The starting design is a nanobody that sits against a mostly helical face of its target, a NIPSNAP family protein from Mycobacteriales.

Target sequence: MYIELYEYTVNEGMWQEWEAFMARAVPYQESRGMRVLGLYWADHDHTRFVWMRQFDNDDQRDRVYSAVYDSEFWVQNMLPEVRRLAVTGSSRTTRLDPFPETTASKTGNREGAESETV

Starting nanobody: EVQLLESGGGEVQPGGSLRLSCAASGFTFSFYAMSWYRQAPGKQREWVSTIGRSGITGYAESVKGRFTISRDNAKNTLYLQMSSLRAEDTAVYYCATDFLDDPLTRGEKFIDYWGQGTLVTVKP

This is the structural model for those sequences.
């Protein structure tokens, strides 16, 4: 299990439209198996958008990405909005691996650590 | 090395047609969405069309119904069939890989690459 932190720069004056777009996009992405952990603006600024998604492993991530981003709905309805609202080439992805304490955390009073594979 | 080589540009009369090609090498072409962008003199680069790895296509509103994007994964080649050309279609056309399709299987190292472009001129 890991988290992917993904960032976009949103075009000047487009932040409210970006919020409206994400309100439509996230339910679609979740319907295809994406686990969205949160949506954020960085640094008290409506320029840098940040969101976080959780994946079980690389194979599961590839299936979710294909189900969302290769779909007719995404390519025909959502992609044009991304291209209009966000700066092309501004995306950045950071992979976040949990600390061992997180996997052995006190949550749920588990018998040992969570599986390192899913 | 990743290379994208556009060709097929030229001069055409209004209402005419052209077919652009982009030969790709240095990466697994079938793993990635491919896009066309264009840039007119004095304007910002604009998105034209994208084709996903499965062949699903999307178009900018300004070209929908006139342009057709396609790909041949066996030949590592991207195409743009342009018809009903207008003066406002005059631009340098660029082939590119798209960030959003990057991480499907082995994408974390791929860079957003552009070709050198091919000029399309629609003469009045």
């Amino acid at each position: 299990m890991y988290i992917e932190l993904y960032e976009y720069t949103v075009n000047e004056g487009m932040w409210q439209e970006w919020e409206a777009f994400m309100a439509r996009a996230v339910p679609y992405q979740e319907s295809r198996g994406m686990r969205v952990l949160g949506l954020y603006w960085a640094d008290h600024d409506h320029t840098r958008f940040v969101w976080m998604r959780q994946f079980d492993n690389d194979d599961q991530r590839d299936r979710v990405y294909s189900a969302v981003y290769d779909s007719e709905f995404w390519v025909q309805n959502m992609l044009p909005e991304v291209r209009r609202l966000a700066v092309t080439g501004s995306s950045r992805t950071t992979r976040l691996d949990p600390f061992p304490e997180t996997t052995a955390s006190k949550t749920g009073n588990r018998e040992g650590a969570e599986s390192e594979t899913v | 090395e990743v290379q994208l080589l556009e060709s097929g540009g030229g001069e055409v009369q209004p209402g005419g047609s052209l077919r652009l090609s982009c030969a790709a090498s240095g990466f697994t072409f079938s793993f990635y969405a491919m896009s066309w962008y264009r840039q007119a003199p004095g304007k910002q680069r604009e998105w034209v069309s994208t084709i996903g790895r499965s062949g699903i296509t999307g178009y900018a509103e300004s070209v929908k119904g006139r342009f057709t994007i396609s790909r041949d994964n066996a030949k590592n080649t991207l195409y743009l069939q342009m018809s009903s050309l207008r003066a406002e279609d005059t631009a340098v056309y660029y082939c590119a890989t798209d960030f959003l399709d990057d991480p499907l299987t082995r994408g974390e190292k791929f860079i957003d690459y552009w070709g050198q472009g091919t000029l399309v001129t629609v003469k009045p």

All structures here are models, and each outcome is a prediction from a computed interface score, not a measurement. Residues are numbered sequentially along each chain, without an antibody scheme.

The binder surrounds target Arg83: Asp98 in CDR3 forms a salt bridge with it, while framework Tyr37 hydrogen-bonds to it and Trp47 lies alongside. In CDR2, Thr50 and Ile56 rest on target Leu79 and Val75, respectively. Target Asp70 touches binder Arg53 but also sits near the like charge of binder Asp101.

## Pro103Gly

What happens when Pro103 in CDR3, which only grazes target Arg61, becomes glycine? The mutant ranks higher and becomes the parent. The pose shifts, yet Gly103 makes no lasting contact, so the benefit may come from freeing the backbone of proline's ring.

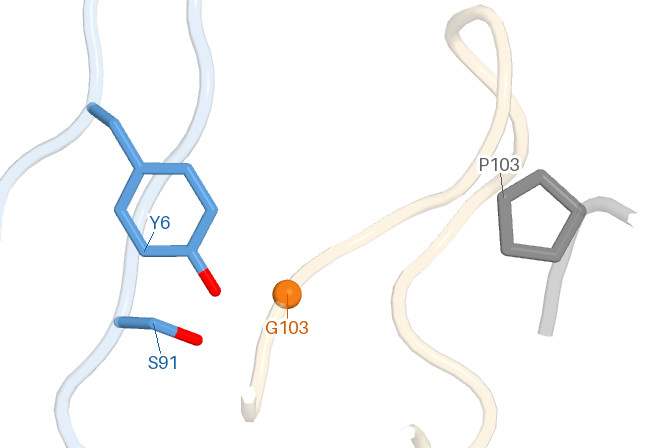
Pro103Gly near target Tyr6 and Ser91, with the old binder overlaid on the new pose (old side chain gray, new residue orange, target residues blue). Only one of the repeated predictions is pictured each time, with dashes for its possible hydrogen bonds; a bond that most other predictions lack is treated as absent in the text.

## Gly52Ser

Gly52 in CDR2 has no stable contact, so what does serine do there? Predicted affinity is much higher, and the edit is kept. In a shifted pose, binder Ser52 and Ser54 both hydrogen-bond to target Asp70, while binder Arg53 loses the salt bridge it made there in the parent. Hydroxyls pair well with a carboxylate, which probably explains the gain.

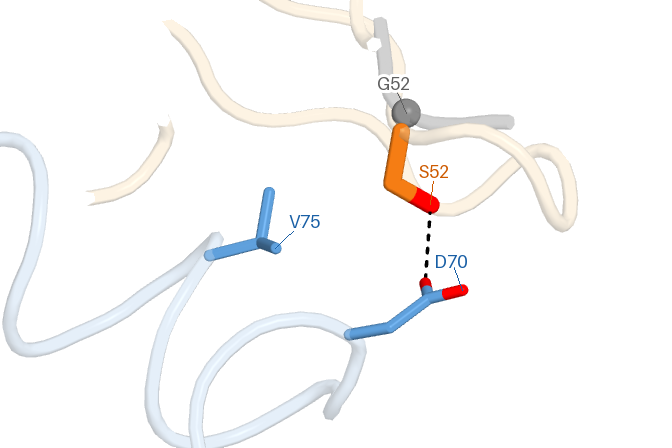
Gly52Ser with target Asp70 and Val75.

## Phe110Tyr

Does adding a hydroxyl matter at Phe110, a CDR3 residue without a regular partner on the target? The score hardly moves, and the parent stays. Tyr110 just brushes target Thr93, apparently too lightly to count.

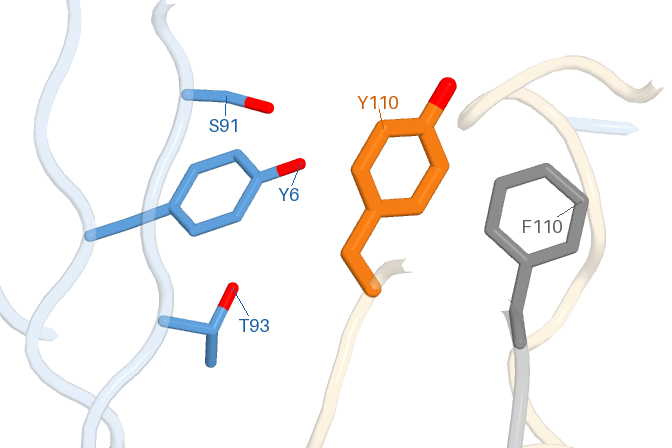
Phe110Tyr with target Tyr6, Ser91 and Thr93, the old binder overlaid on the new pose.

## Phe99Trp

How does tryptophan compare with Phe99 in CDR3, whose backbone hydrogen-bonds to target Arg83? The two rank about equally, so phenylalanine remains. Trp99 trades that bond for glancing contacts with target Tyr6, Arg83 and Ser91, while binder Arg106 gains a salt bridge to target Asp62. These changes may cancel.

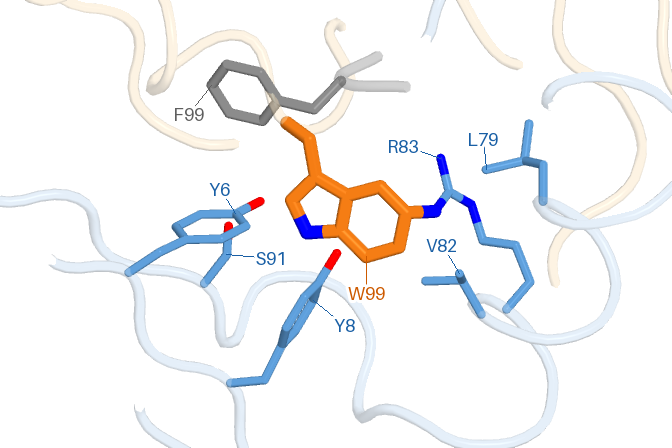
Phe99Trp among target Tyr6, Tyr8, Arg83 and Ser91.

## Asp98Leu

Binder Asp98 pairs with target Arg83, so what follows from making it leucine? The mutant is far inferior by the score and is dropped. No reliable pose emerges, but the likely cause is that a nonpolar side chain cannot balance arginine's charge.

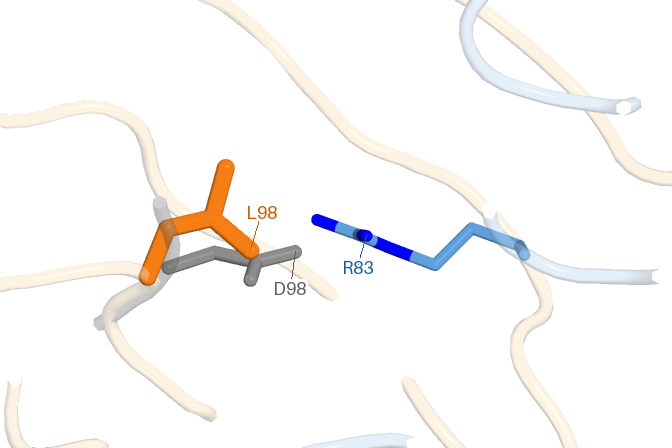
Asp98Leu beside target Arg83, with the mutant laid onto the parent's pose.

## Leu104Arg

What if Leu104 in CDR3, in faint contact with target Arg61, becomes arginine? Predicted affinity is essentially unchanged, and leucine stays. Arg104 finds no steady partner, suggesting that this side chain contributes little in this parent.

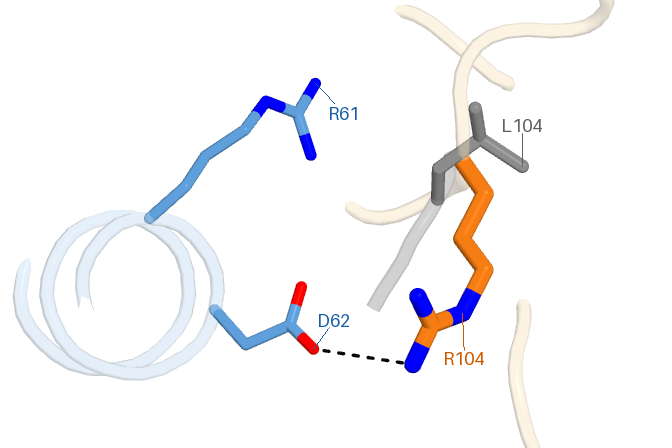
Leu104Arg with target Arg61 and Asp62.

## Thr50Val

Thr50 in CDR2 leans on target Leu79; how does valine fare? It ranks level with the parent and is not adopted. Val50 keeps the contact, although binder Trp47 loses its own with Leu79. Shape seems to matter more here than the hydroxyl.

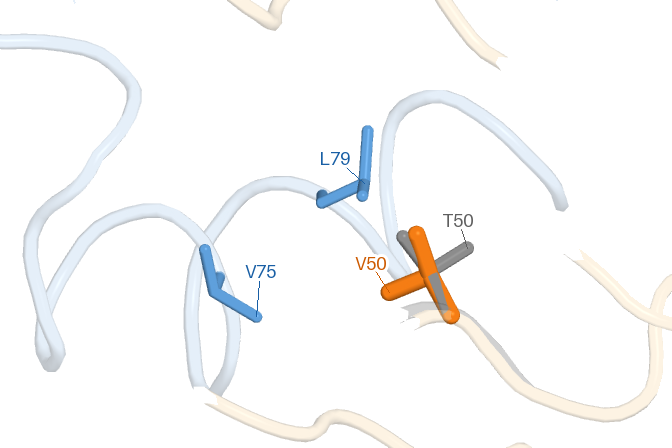
Thr50Val with target Val75 and Leu79.

## Leu104Ile

What about isoleucine for binder Leu104, which skims target Arg61? The score is much the same, so the parent stands. The pose shifts, Ile104 settles against target Tyr6, and binder Arg106 forms a salt bridge with target Asp62. The contacts do not explain why this brings no gain.

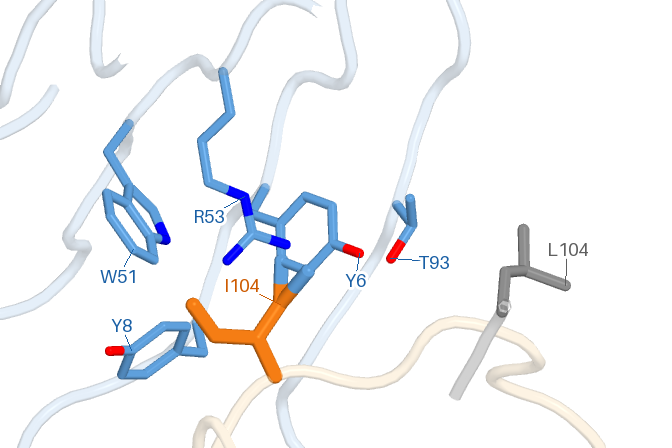
Leu104Ile with target Tyr6, Tyr8, Trp51 and Thr93, the old binder overlaid on the new pose.

## Ser52Arg

Binder Ser52 hydrogen-bonds to target Asp70, so what does a positively charged arginine do in its place? Predicted affinity is far lower, and serine stays. The model gives no trustworthy pose. Despite the complementary charge, arginine is probably too long for the space.

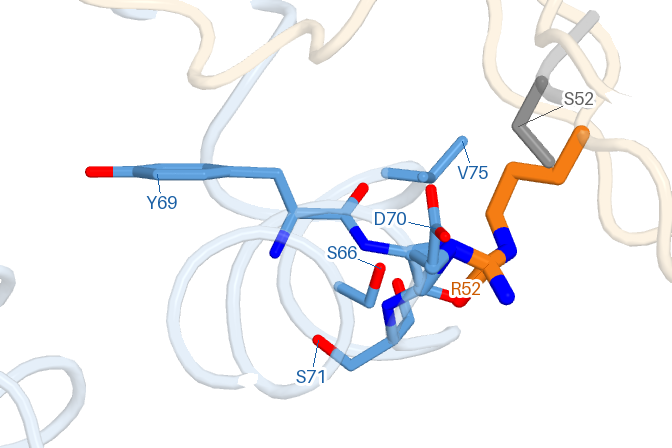
Ser52Arg with target Ser66, Tyr69, Asp70 and Val75.

## Ser52Tyr

Can tyrosine, which also has a hydroxyl, take over from binder Ser52 at target Asp70? This mutant ranks far lower and is discarded. Its pose is uncertain too, but both large replacements point to a size limit.

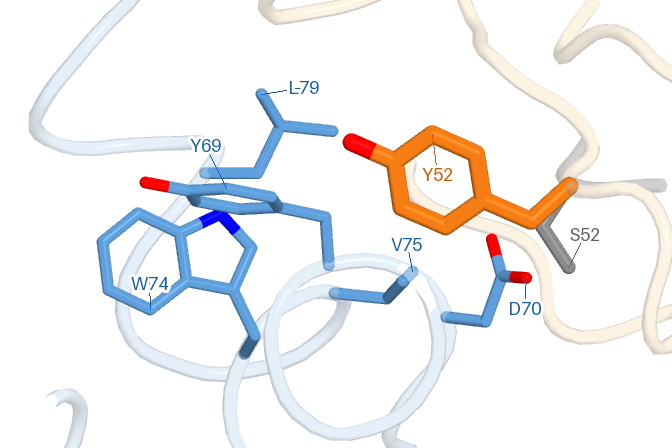
Ser52Tyr with target Tyr69, Asp70, Trp74 and Val75.

## Asp102Ser

What comes of putting serine at Asp102 in CDR3, which lies against target Tyr65? The mutant is superior by the score and becomes the parent. Ser102 only grazes target Tyr69, but the pose shifts. Binder Arg53 regains its salt bridge to target Asp70, and binder Leu100 meets target Ser91 and makes a backbone hydrogen bond to target Tyr6. A smaller, neutral residue may let the loop seat better.

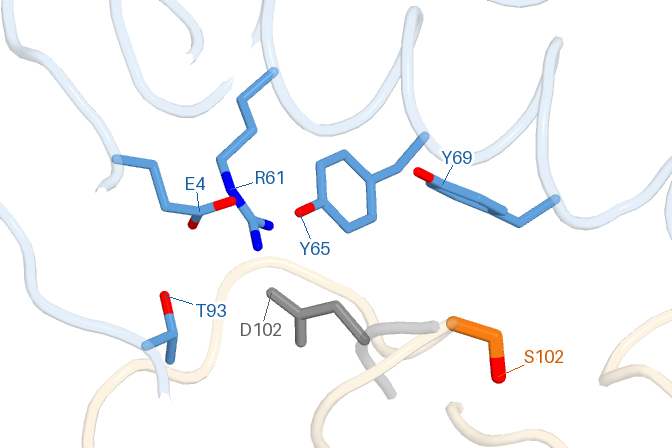
Asp102Ser with target Arg61, Tyr65 and Tyr69.

## Phe110Tyr with Ser102

Now that binder Phe110 lightly touches target Thr93, does tyrosine behave differently? The ranking is again about even, and phenylalanine is retained. Tyr110 makes the same slight contact, so its hydroxyl appears to add little.

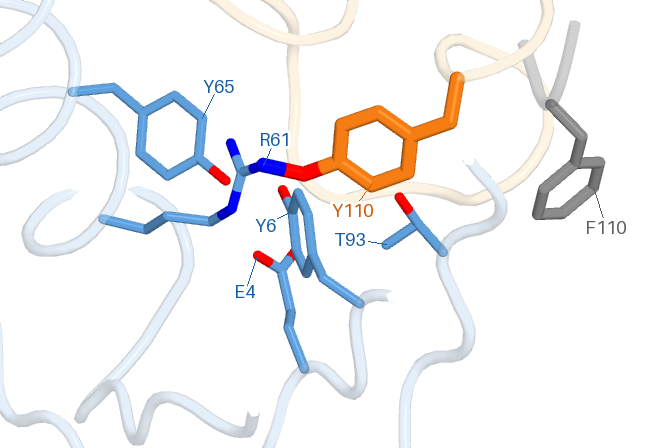
Phe110Tyr with target Tyr6, Arg61, Tyr65 and Thr93.

## Gly103Asp

Binder Gly103 now brushes target Arg61 and Tyr65; how does aspartate do there? It ranks lower, so glycine stays. The pose moves and Asp103 has no stable contact. Binder Leu100 loses its hold on target Tyr6 and Ser91, and binder Asp101 loses a salt bridge to target Arg83. Since glycine outranks both proline and aspartate, the loop may need its flexibility or small size.

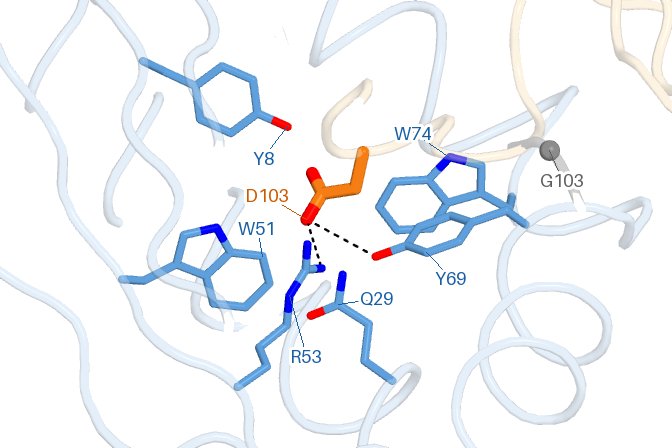
Gly103Asp with target Tyr8, Trp51, Tyr69 and Trp74, the old binder overlaid on the new pose.

## Ser54Gly

What if Ser54 in CDR2, hydrogen-bonded to target Asp70, loses its side chain? Predicted affinity holds roughly steady, and the parent is unchanged. Gly54 bonds to Asp70 through its backbone instead, which may compensate, even though binder Arg53 loses its salt bridge.

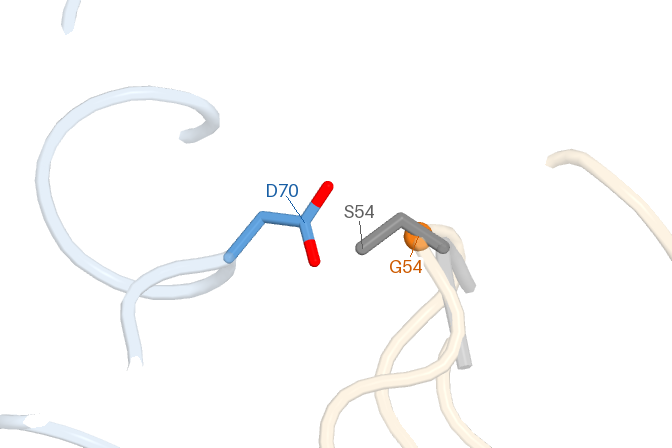
Ser54Gly beside target Asp70.

## Asp98Tyr

Aromatic rings can stack on arginine, so how does tyrosine compare with binder Asp98 and its salt bridge to target Arg83? It ranks far lower and is set aside. The model cannot place the binder with confidence. As with leucine, the lost negative charge is the probable cause, though bulk may contribute.

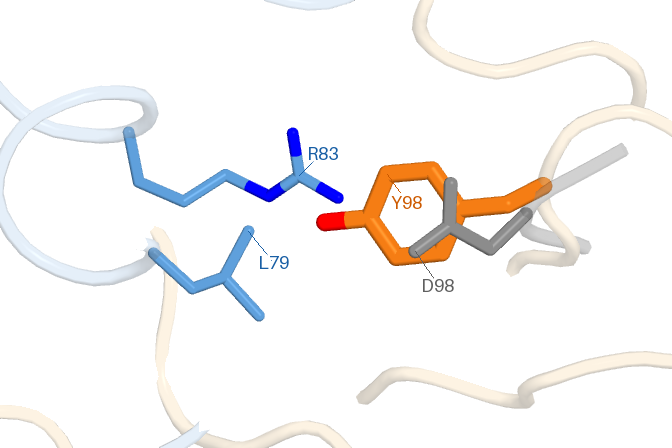
Asp98Tyr with target Leu79 and Arg83, the mutant laid onto the parent's pose.

## Arg53Asn

Binder Arg53 hydrogen-bonds to target Ser66 and forms a salt bridge with target Asp70; what does asparagine change? By the score, very little, and arginine stays. Asn53 scarcely reaches Asp70, and binder Trp47 loses contact with target Leu79. The salt bridge may be dispensable because the neighboring serines already satisfy Asp70.

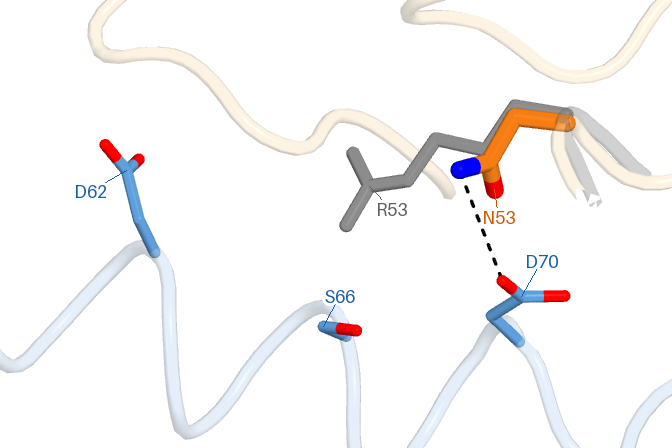
Arg53Asn with target Asp62, Ser66 and Asp70.

## What the target wants

The best design carries Gly52Ser + Asp102Ser + Pro103Gly. It ranks far higher than the start, and its interface is predicted with confidence.

Final nanobody: EVQLLESGGGEVQPGGSLRLSCAASGFTFSFYAMSWYRQAPGKQREWVSTISRSGITGYAESVKGRFTISRDNAKNTLYLQMSSLRAEDTAVYYCATDFLDSGLTRGEKFIDYWGQGTLVTVKP

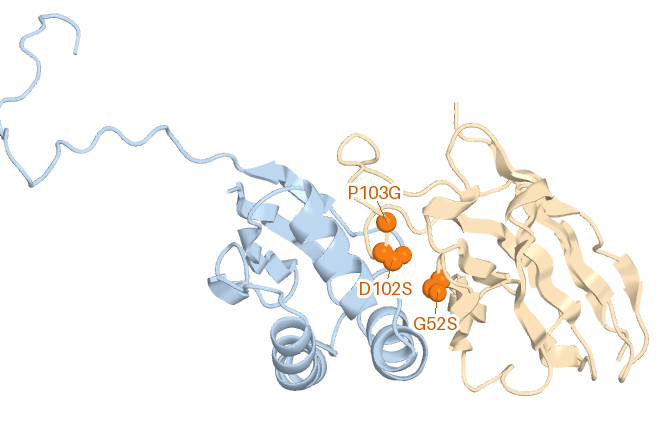
The final complex, with the target pale blue, the binder pale orange and side chains that differ from the start as orange spheres.

The predictions favor a binder built around two charged target residues. Target Arg83 calls for an acidic side chain at binder position 98, supported by Tyr37, Trp47 and Asp101. Target Asp70 calls for a small hydrogen-bond donor at binder position 52. Between them, binder Trp47, Thr50 and Ile56 cover the nonpolar patch around target Val75, Leu79 and Pro80.

In CDR3, the models prefer small, neutral Ser102 and Gly103, probably because they help binder Leu100 and Asp101 reach target Tyr6 and Ser91. Binder positions 50, 53, 54, 99, 104 and 110 tolerate the replacements tried, without predicted gain. The edits to avoid are those that remove the charge at 98, add bulk at 52, or put proline or aspartate at 103.